The starting design is a 63-residue minibinder of two helices, directed at the bacterial phosphate uptake regulator PhoU.

Target sequence: MAVDLRVIIAVLKINNDLERIGDLAVAIAERAASLSTVREISLPFDFGRMSGRVQEMLRKSLDALVQWNIGLANDVCSLDDEVDEENRAMYRNVREAILQHPDHSEQLLGGLSVSRYLERIADHATNIAEDVIYLISGSIVRHSMYEDDKFRPVELSEIN

Starting binder sequence: MKKLEEYLIRNVDRYYKLVELAIEFIIEAEDISKNGDPDDEEYEEFKKNGEEYKRELEEAEEI

Folding the sequences together gives this model.
């Protein structure tokens, strides 16, 4: 039997997003190593909250995929604006810090790069969530009516 | 196809782990930066941990 074209397309797109996420993780680690070579510089970063939000988005997007959970996928889409705002705040903080300490600009721009990589990981998590919604929506329509038990492990209260 | 879906599912934890390791490393770098005055032993341990995180990330990427 022919494989569902929608499933193939979504799986290929999700795999591409995951590979980009892996590349971004390596880029973050490289910047962290670069920052470790400079001592006694006070940097205006707070990666704890931003990274925690990004990890939450990624975990939820992957769980949505594995569990076919549209509620988790919708949660990811709703969190993206918070990460974007945190990235914009980082731009403002770094810009001001560079003006006051131009001799720290390399380290400050390195930290800004990390913030941008985190924001891009969040964007990819959102793309994955959107593809999961696409798959679930098509599956529901194809099975006509919500009486099909193929989706049965997830509580129905989580479906729109 | 189910084989493509199974491949993707097996790999999702790998990618999450890569992100987790990178985040742990940048948080450690942030702590060093904010505290502003690690002694030489603390600084060398941070550098050693950074090299280990980078090595682990590269190995996970290859798998």
């Amino acid at each position: 039997m022919a494989v569902d074209l929608r499933v193939i397309i979504a799986v290929l797109k999700i795999n591409n997003d995951l590979e980009r996420i892996g590349d971004l993780a390596v880029a973050i680690a490289e910047r962290a190593a670069s920052l470790s070579t400079v001592r006694e510089i006070s940097l205006p970063f707070d990666f704890g909250r931003m990274s925690g939000r990004v990890q939450e988005m990624l975990r939820k997007s992957l769980d949505a995929l594995v569990q076919w959970n549209i509620g988790l996928a919708n949660d990811v889409c709703s969190l993206d604006d918070e990460v974007d705002e945190e990235n914009r705040a980082m731009y403002r903080n770094v810009r001001e810090a560079i003006l006051q300490h131009p001799d720290h600009s390399e380290q400050l721009l390195g930290g800004l790069s990390v913030s941008r990589y985190l924001e891009r990981i969040a964007d990819h998590a959102t793309n994955i969530a959107e593809d999961v919604i696409y798959l679930i929506s098509g599956s529901i329509v194809r099975h006509s009516m919500y009486e099909d038990d193929k989706f049965r492990p997830v509580e129905l209260s989580e479906i729109n | 196809m189910k084989k493509l879906e199974e491949y993707l599912i097996r790999n999702v934890d790998r990618y999450y782990k890569l992100v987790e390791l990178a985040i742990e490393f940048i948080i450690e770098a942030e702590d060093i930066s904010k505290n502003g005055d690690p002694d030489d032993e603390e600084y060398e341990e941070f550098k050693k941990n950074g090299e280990e995180y980078k090595r682990e990330l590269e190995e996970a990427e290859e798998i």

The binder's first helix lies along a helical face of PhoU and supplies most of the interface. Binder Leu8, Val12, Tyr15, Tyr16 and Val19 cover a largely nonpolar strip that includes target Ile14, Leu18, Leu58 and Leu62. Farther along, binder Ala22, Ile23 and Ile26 meet target Ala25, Ile28, Phe47, Val114 and Leu118. The end of this helix hydrogen-bonds to the backbone of a target loop, while the second helix contributes mainly near target Ser36 and Arg39.

All structures and outcomes described here are computed, and none has been confirmed by experiment. Each mutant carries replacements in the binder and is compared with the incumbent, the best design up to that point.

## Mutant 1: L18N/I27Y

Binder Leu18 grazes target Ala25, and binder Ile27 lightly contacts target Gly48 and Ser51. The mutant ranks worse. It cannot be placed reliably on the target, so its contacts are unknown. Asparagine may destabilize the helix, or tyrosine may be too bulky for its site.

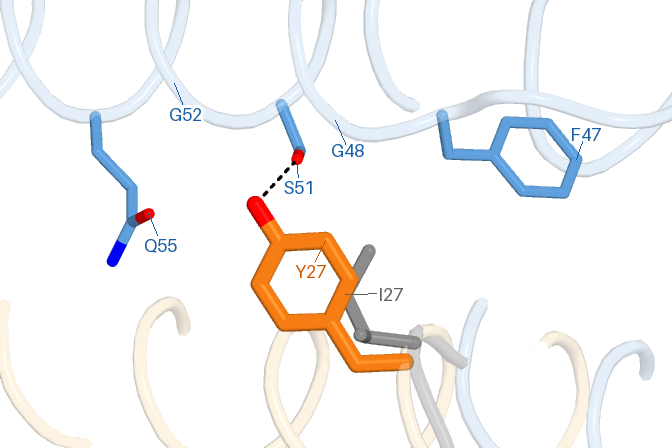
I27Y near target Phe47, Gly48, Ser51 and Gln55, with the old side chain in gray, the new one in orange and target residues in blue. In every panel, a dashed line is a polar contact in that particular model; the description keeps to bonds found in a majority of the models.

## Mutant 2: M1L/D39G

Binder Met1 rests on target Val3, while binder Asp39, in the connecting loop, only brushes target Arg39. Predicted binding is essentially unchanged. Leu1 settles against target Val7 and Ile8, and Gly39 makes no lasting contact. Both positions appear peripheral.

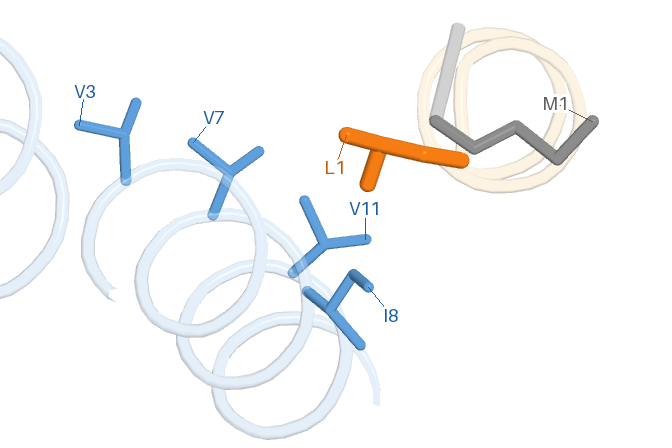
M1L beside target Val3, Val7, Ile8 and Val11.

## Mutant 3: A22K/A29G/P38L/D39P

Binder Ala22 sits against target Ala25 and Ile28, and binder Ala29 against target Ala32. In the binder loop, the Pro38 backbone hydrogen-bonds to target Arg39, which Asp39 also grazes. The combination is computed to be highly unfavorable. No dependable binding mode emerges. Lysine probably cannot fit the close, nonpolar site at position 22, although a helix-weakening glycine and a rearranged loop could also contribute.

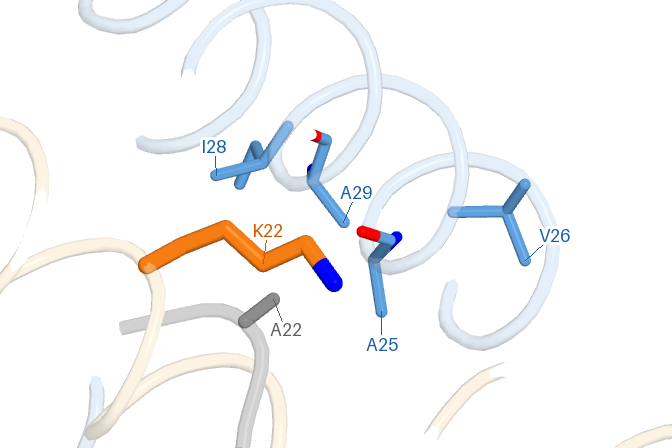
A22K, overlaid on the incumbent's pose, with target Ala25, Val26, Ile28 and Ala29.

## Mutant 4: I26L/S33N

Binder Ile26 nestles among target Ile28, Ala32, Phe47 and Val114. Binder Ser33 hydrogen-bonds to the backbone of target Ile41 and contacts target Leu43. The modelled interface improves, and the mutant becomes the incumbent.

Leu26 keeps the same partners, and Asn33 retains the backbone bond. Small gains appear elsewhere, including binder Asn11 against target Leu18. Leucine may suit the helix and its pocket better, but the contacts do not reveal which replacement matters.

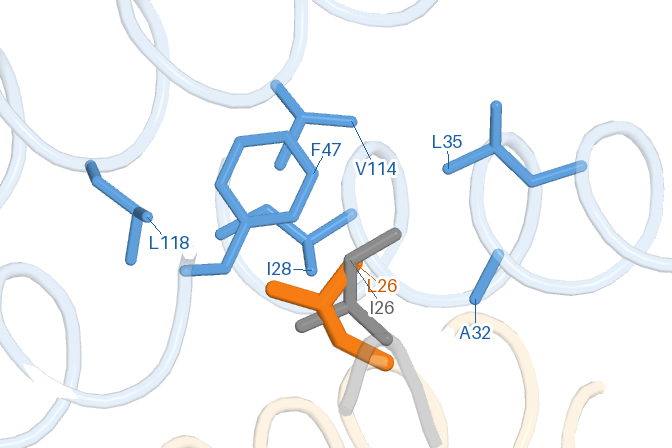
I26L among target Ile28, Ala32, Leu35, Phe47, Val114 and Leu118.

## Mutant 5: E30Q/P38A

Binder Glu30 lies against target Asp46 and Phe47, bringing two negative charges close together. Binder Pro38 has no persistent partner in the incumbent. Predicted binding is stronger, and both replacements are carried forward.

Gln30 stays beside target Asp46 and hydrogen-bonds to the backbone of target Phe47, while Ala38 just reaches target Arg39. Binder Leu4 and Tyr7 lose contacts. Relief of charge repulsion is the likeliest explanation for the gain, though E30Q is not tested alone.

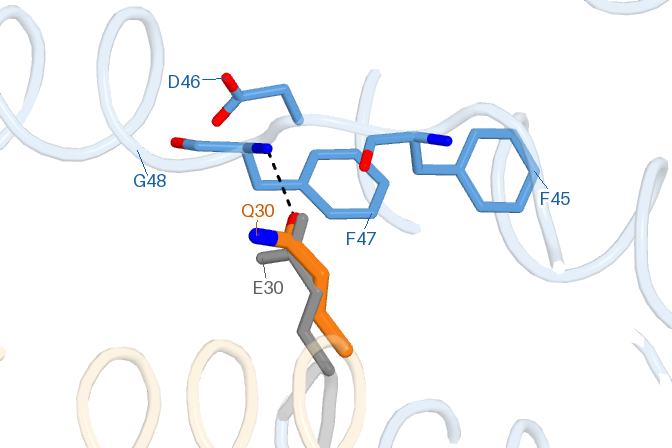
E30Q next to target Phe45, Asp46, Phe47 and Gly48.

## Mutant 6: M1P/Y16Q/I27L/D39T

Binder Met1 contacts target Val7, Tyr16 covers target Leu58 and Arg59, Ile27 meets target Phe47, and Asp39 skims target Arg39. The mutant ranks level with the incumbent. Gln16 shifts to target Leu62, Leu27 preserves its predecessor's contact, and Pro1 and Thr39 touch the target only lightly. Position 16 apparently does not require an aromatic ring.

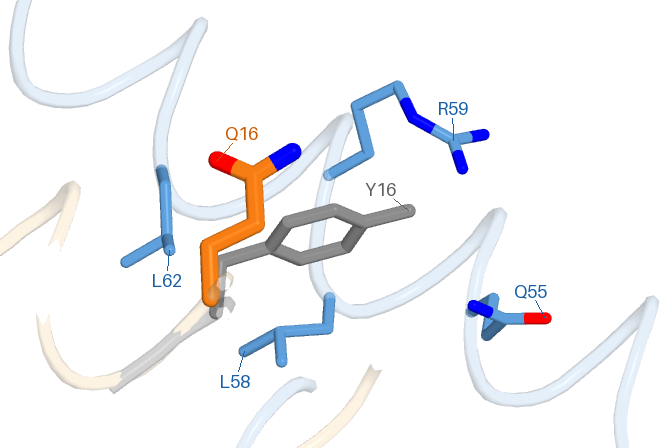
Y16Q with target Gln55, Leu58, Arg59 and Leu62.

## Mutant 7: Y15I/Y16S/I23Q/Y43D

Binder Tyr15 spans target Leu18, Glu19 and Gly22, and Tyr16 covers target Leu58 and Arg59. Binder Ile23 contacts target Ser51, Gln55 and Leu118, while Tyr43 leans on target Arg39. The modelled interface deteriorates.

Ile15 reaches target Leu18 and Ile21 instead, and Ser16 scarcely meets the target. Gln23 bonds to the backbone of target Ser51 but gives up target Leu118. Asp43 takes over the salt bridge to target Arg39 from binder Asp40. The new polar contacts seem not to repay the lost packing.

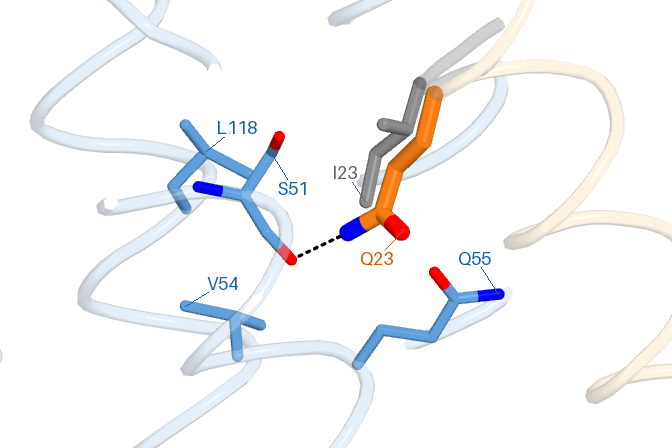
I23Q among target Ser51, Val54, Gln55 and Leu118.

## Mutant 8: Y15N/Q30K/D39W/Y43S

Binder Tyr15 lies across target Leu18, Glu19 and Gly22, and Gln30 engages target Asp46 and the Phe47 backbone. Binder Tyr43 and, marginally, Asp39 contact target Arg39. Predicted binding is much weaker. The position of the binder becomes uncertain. Losing both tyrosine rings is a plausible cause, and any attraction between Lys30 and target Asp46 is not enough to compensate.

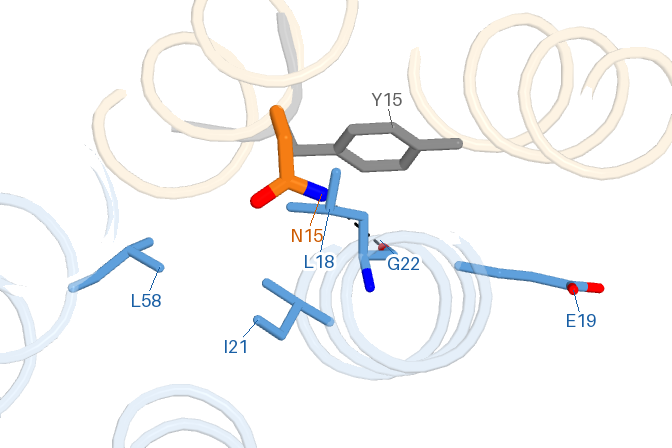
Y15N with target Leu18, Glu19, Ile21, Gly22 and Leu58.

## Mutant 9: V12A/E20I

Binder Val12 contacts target Leu62, and binder Glu20 brushes target Gln55. The pair is computed to be neutral. Ala12 touches both target Leu18 and Leu62, Ile20 rests on target Gln55, and binder Asn11 gains a hydrogen bond to target Asn15. A methyl group seems sufficient at position 12, and the added contacts bring no evident benefit.

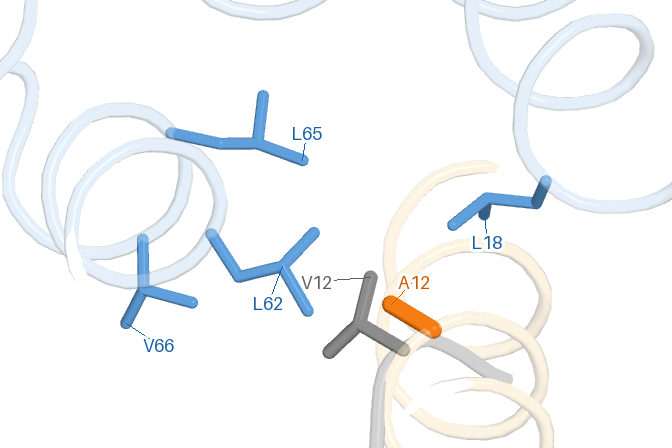
V12A facing target Leu18, Leu62, Leu65 and Val66.

## Mutant 10: Y16L/F25M/D39E/D40L

Binder Tyr16 rests on target Leu58 and Arg59, and Phe25 on target Ala29, Ala32 and Ala33. Binder Asp40 forms a salt bridge with target Arg39, which Asp39 grazes. The modelled interface holds steady overall.

Leu16 keeps the tyrosine's partners, Met25 retains only target Ala29, and Glu39 and Leu40 skim target Arg39. Binder Leu4 and Tyr7 regain contacts, while Tyr43 leaves target Arg39. Neither the ring at position 25 nor the salt bridge looks essential.

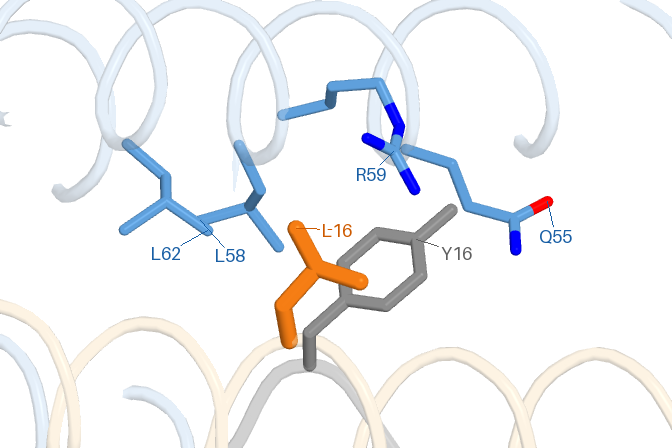
Y16L beside target Gln55, Leu58, Arg59 and Leu62.

## Mutant 11: I9F/I63F

Binder Ile9 just reaches target Val66, and the terminal Ile63 has no regular partner. Predicted binding stays about the same. Phe9 makes fuller contact with target Val66, while Phe63 remains unengaged. Extra hydrophobic bulk at the margin appears to add little.

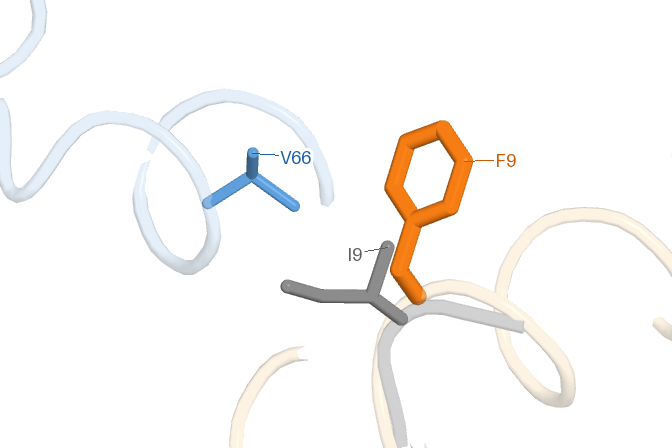
I9F next to target Val66.

## Mutant 12: Y15N/Y16T/I32N/Y43F

Binder Tyr15 covers target Leu18, Glu19 and Gly22, with Tyr16 on target Leu58 and Arg59. Binder Ile32 grazes target Ser36, and Tyr43 contacts target Arg39. The mutant ranks far worse.

The binder shifts on the target. Asn15 contacts target Leu18 and bonds to its backbone, Thr16 only brushes target Leu62, Asn32 disengages, and Phe43 moves to target Ala33. Binder Ile23 and Phe25 lose packing, and binder Glu61 approaches the like-charged target Glu19. Shrinking the adjacent tyrosines together may remove support for the whole helix.

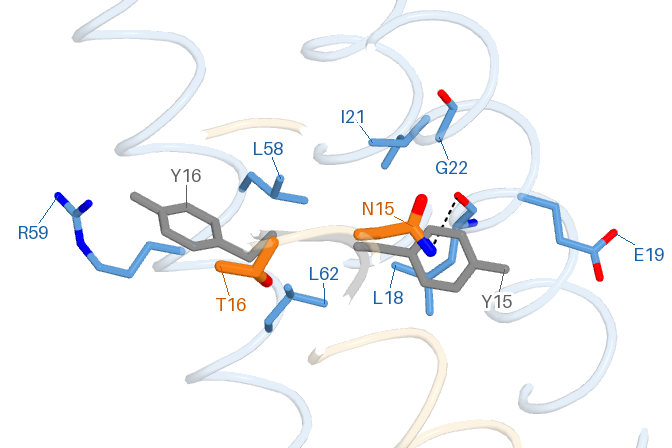
Y15N and Y16T with target Leu18, Glu19, Gly22, Leu58, Arg59 and Leu62.

## Mutant 13: Y15I/E20Y/I23Y/A38Q

Binder Tyr15 contacts target Leu18, Glu19 and Gly22, and Ile23 contacts target Ser51, Gln55 and Leu118. Binder Glu20 and Ala38 lightly touch target Gln55 and Arg39, respectively. The modelled interface deteriorates sharply.

Ile15 again turns to target Leu18 and Ile21, Tyr23 misses target Leu118, Tyr20 finds no stable partner, and Gln38 stays marginal. Binder Leu8, Tyr16 and Ala22 all lose nonpolar contacts, despite new polar ones from binder Asn11 and Arg14. This suggests a helix that no longer seats closely.

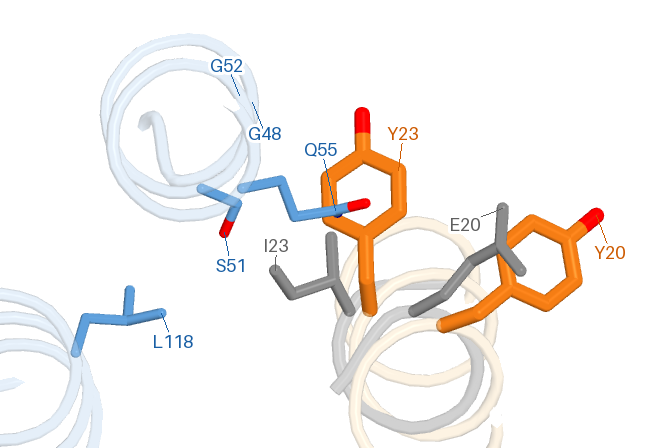
I23Y and E20Y near target Gly48, Ser51, Gly52, Gln55 and Leu118.

## Mutant 14: V12A/I27L

Binder Val12 meets target Leu62, and binder Ile27 meets target Phe47. The ranking hardly moves. Ala12 again contacts target Leu18 and Leu62, and Leu27 stays on target Phe47. Together with mutants 6 and 9, this suggests that both sites tolerate modest aliphatic exchanges.

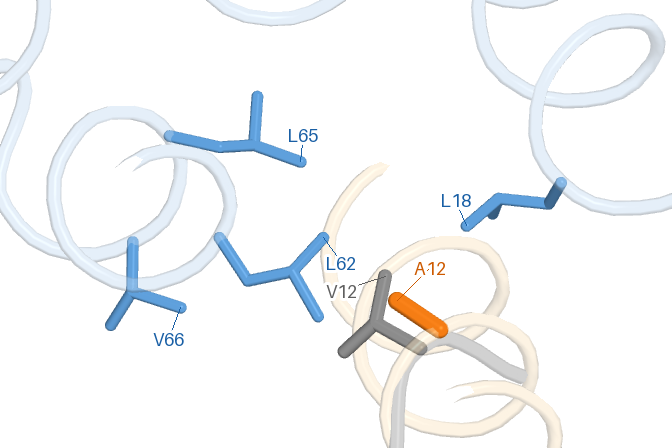
V12A with target Leu18, Leu62, Leu65 and Val66.

## Mutant 15: N11K/F25L/K34R/A60L

Binder Phe25 lies over target Ala29, Ala32 and Ala33, whereas binder Asn11, Lys34 and Ala60 have no consistent partners in the incumbent. The set is computed to be favorable, and this mutant takes over as the incumbent.

Lys11 forms a salt bridge with target Glu19 and a hydrogen bond to target Asn15. Arg34 lies against target Asp46 and bonds to the backbone of target Phe45. Leu25 makes only light contact, and Leu60 stays unengaged. Binder Ala29 gains target Leu35 and Ser36, while the salt bridge from binder Asp40 disappears. Placing basic side chains beside target acids probably helps, although no single replacement can be credited.

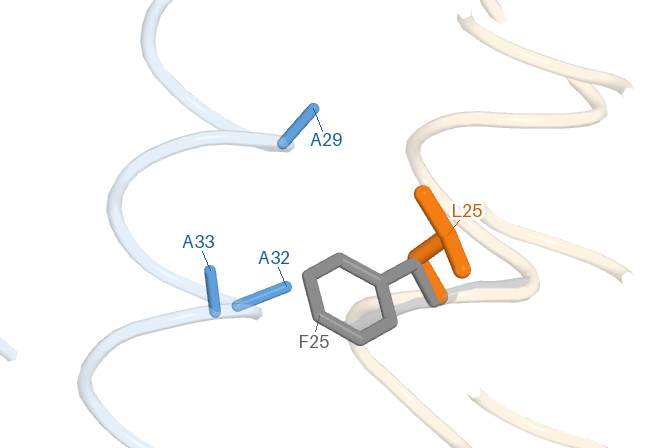
F25L over target Ala29, Ala32 and Ala33.

## Mutant 16: V19M/A22V/A29V/I32N

Binder Val19 contacts target Leu58 and Ile121, and Ala22 fits against target Ala25 and Ile28. Binder Ala29 meets target Ala32, Leu35 and Ser36, the last also grazed by Ile32. Predicted binding is far weaker. No trustworthy arrangement of the complex results. Enlarging several closely fitted side chains probably forces the helices apart, consistent with mutant 3, which also replaces both alanines.

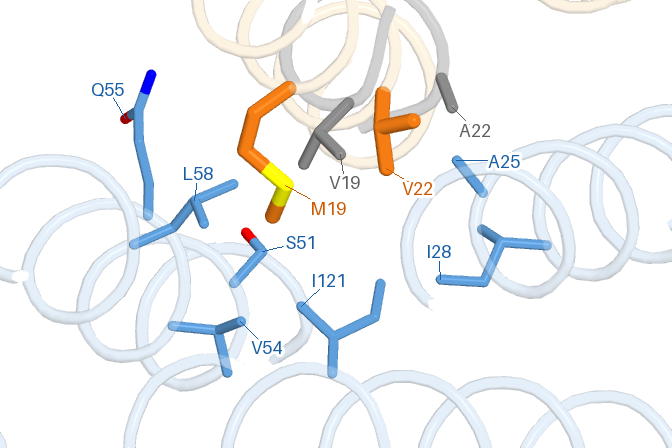
V19M and A22V among target Ala25, Ile28, Val54, Leu58 and Ile121.

## Mutant 17: Y15V/E20H/I32Y/Y43D

Binder Tyr15 spans target Leu18, Glu19 and Gly22, and Tyr43 both rests on and hydrogen-bonds to target Arg39. Binder Glu20 and Ile32 skim target Gln55 and Ser36, respectively. The combination is computed to be unfavorable.

Val15 contacts target Leu18 and Ile21, His20 bonds to target Gln55, and Tyr32 remains marginal. Asp43 forms no lasting contact, despite its charge being complementary to target Arg39. The loss of either tyrosine could account for the decline.

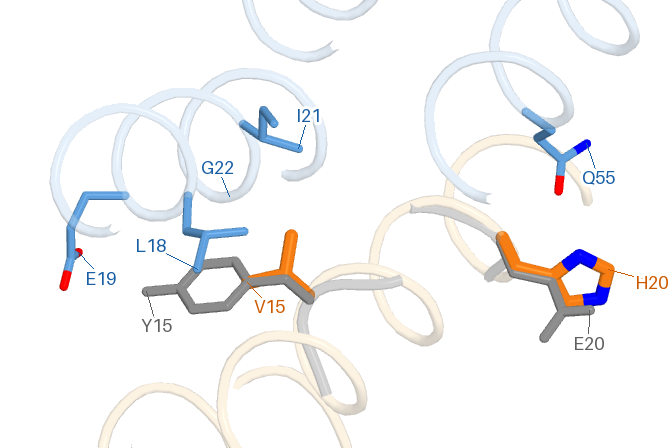
Y15V and E20H with target Leu18, Glu19, Ile21, Gly22 and Gln55.

## Mutant 18: Y15I/G50A

Binder Tyr15 lies over target Leu18, Glu19 and Gly22, while Gly50, in the binder's second helix, has no steady partner. Predicted binding is weaker.

Ile15 contacts target Leu18 and Ile21 but leaves target Glu19 and Gly22, and extra packing by binder Lys11 does not make up the difference. Ala50 remains unengaged, which points to Y15I, though an effect on the binder's fold is not excluded. Glycine has no side chain, so target Gly22 likely offers a flat patch that a ring can cover and a shorter side chain cannot.

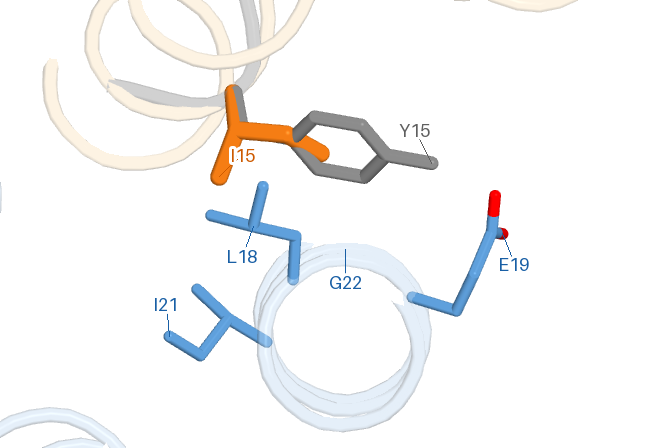
Y15I beside target Leu18, Glu19, Ile21 and Gly22.

## Mutant 19: Y15T/F46W

Binder Tyr15 covers target Leu18, Glu19 and Gly22, and binder Phe46 rests on target Ala33 and Ser36. The mutant ranks much worse.

Thr15 contacts target Leu18 and Ile21, as isoleucine and valine do, and Trp46 moves onto target Ala32 and Ala33. Binder Tyr43 loses its hydrogen bond to target Arg39, and binder Asn33 loses target Leu35. The larger ring may disturb this end of the interface, compounding the loss of Tyr15.

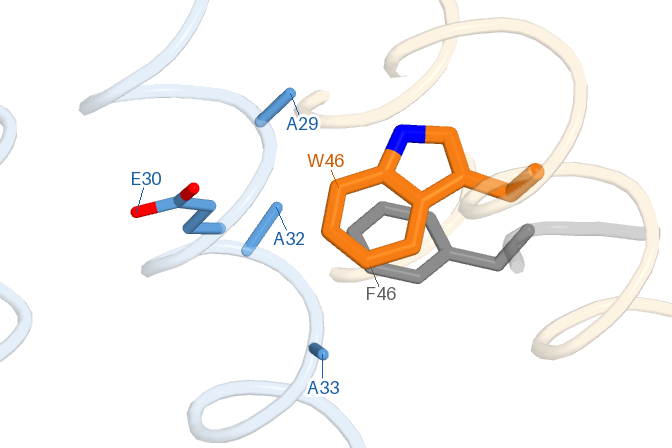
F46W near target Ala29, Glu30, Ala32 and Ala33, with the incumbent binder overlaid on the new pose.

## The resulting design and the target's preferences

The best design overall is mutant 15, which carries N11K/F25L/I26L/E30Q/S33N/K34R/P38A/A60L. It ranks far better than the starting design, and its interface is predicted with confidence.

Final binder sequence: MKKLEEYLIRKVDRYYKLVELAIELLIEAQDINRNGDADDEEYEEFKKNGEEYKRELEELEEI

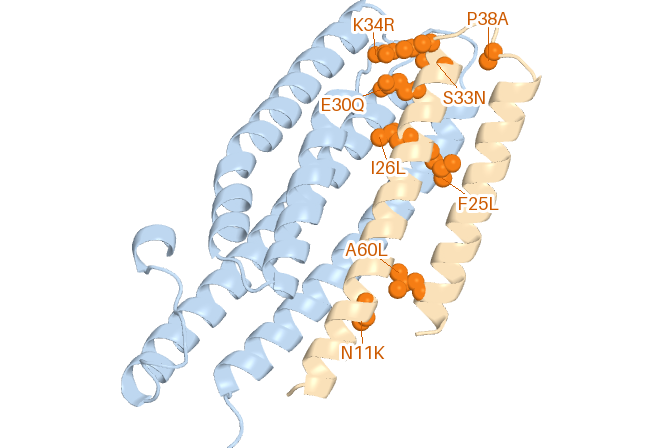
The final complex, with the target in pale blue, the binder in pale orange and the side chains that differ from the start as orange spheres.

The predictions favor a closely seated helix with a largely nonpolar center. Binder position 15 appears to need a broad ring over target Leu18, Glu19 and Gly22: every mutant lacking that tyrosine ranks worse, although each carries other replacements too. Binder Val19, Ile23 and Leu26 supply aliphatic contacts to target Leu58, Leu118 and Phe47, respectively, while binder positions 22 and 29 seem best kept as alanine.

Around this center, the predictions favor polar groups matched to the target. These are binder Lys11 near target Glu19, neutral Gln30 and basic Arg34 near target Asp46, and Asn33 bonding to the loop backbone at target Val38, Ile41 and Leu43. On the binder's second helix, Tyr43 and Phe46 are worth retaining, though the evidence is less direct.

Binder positions 1, 9, 12, 20, 39, 40 and 63 accept some variation without predicted gain, as do position 16 with leucine or glutamine and position 27 with leucine. The features to avoid, on these predictions, are a short side chain at binder position 15, added bulk at 19, 22 or 29, glutamine or tyrosine at 23, and a negative charge facing target Asp46.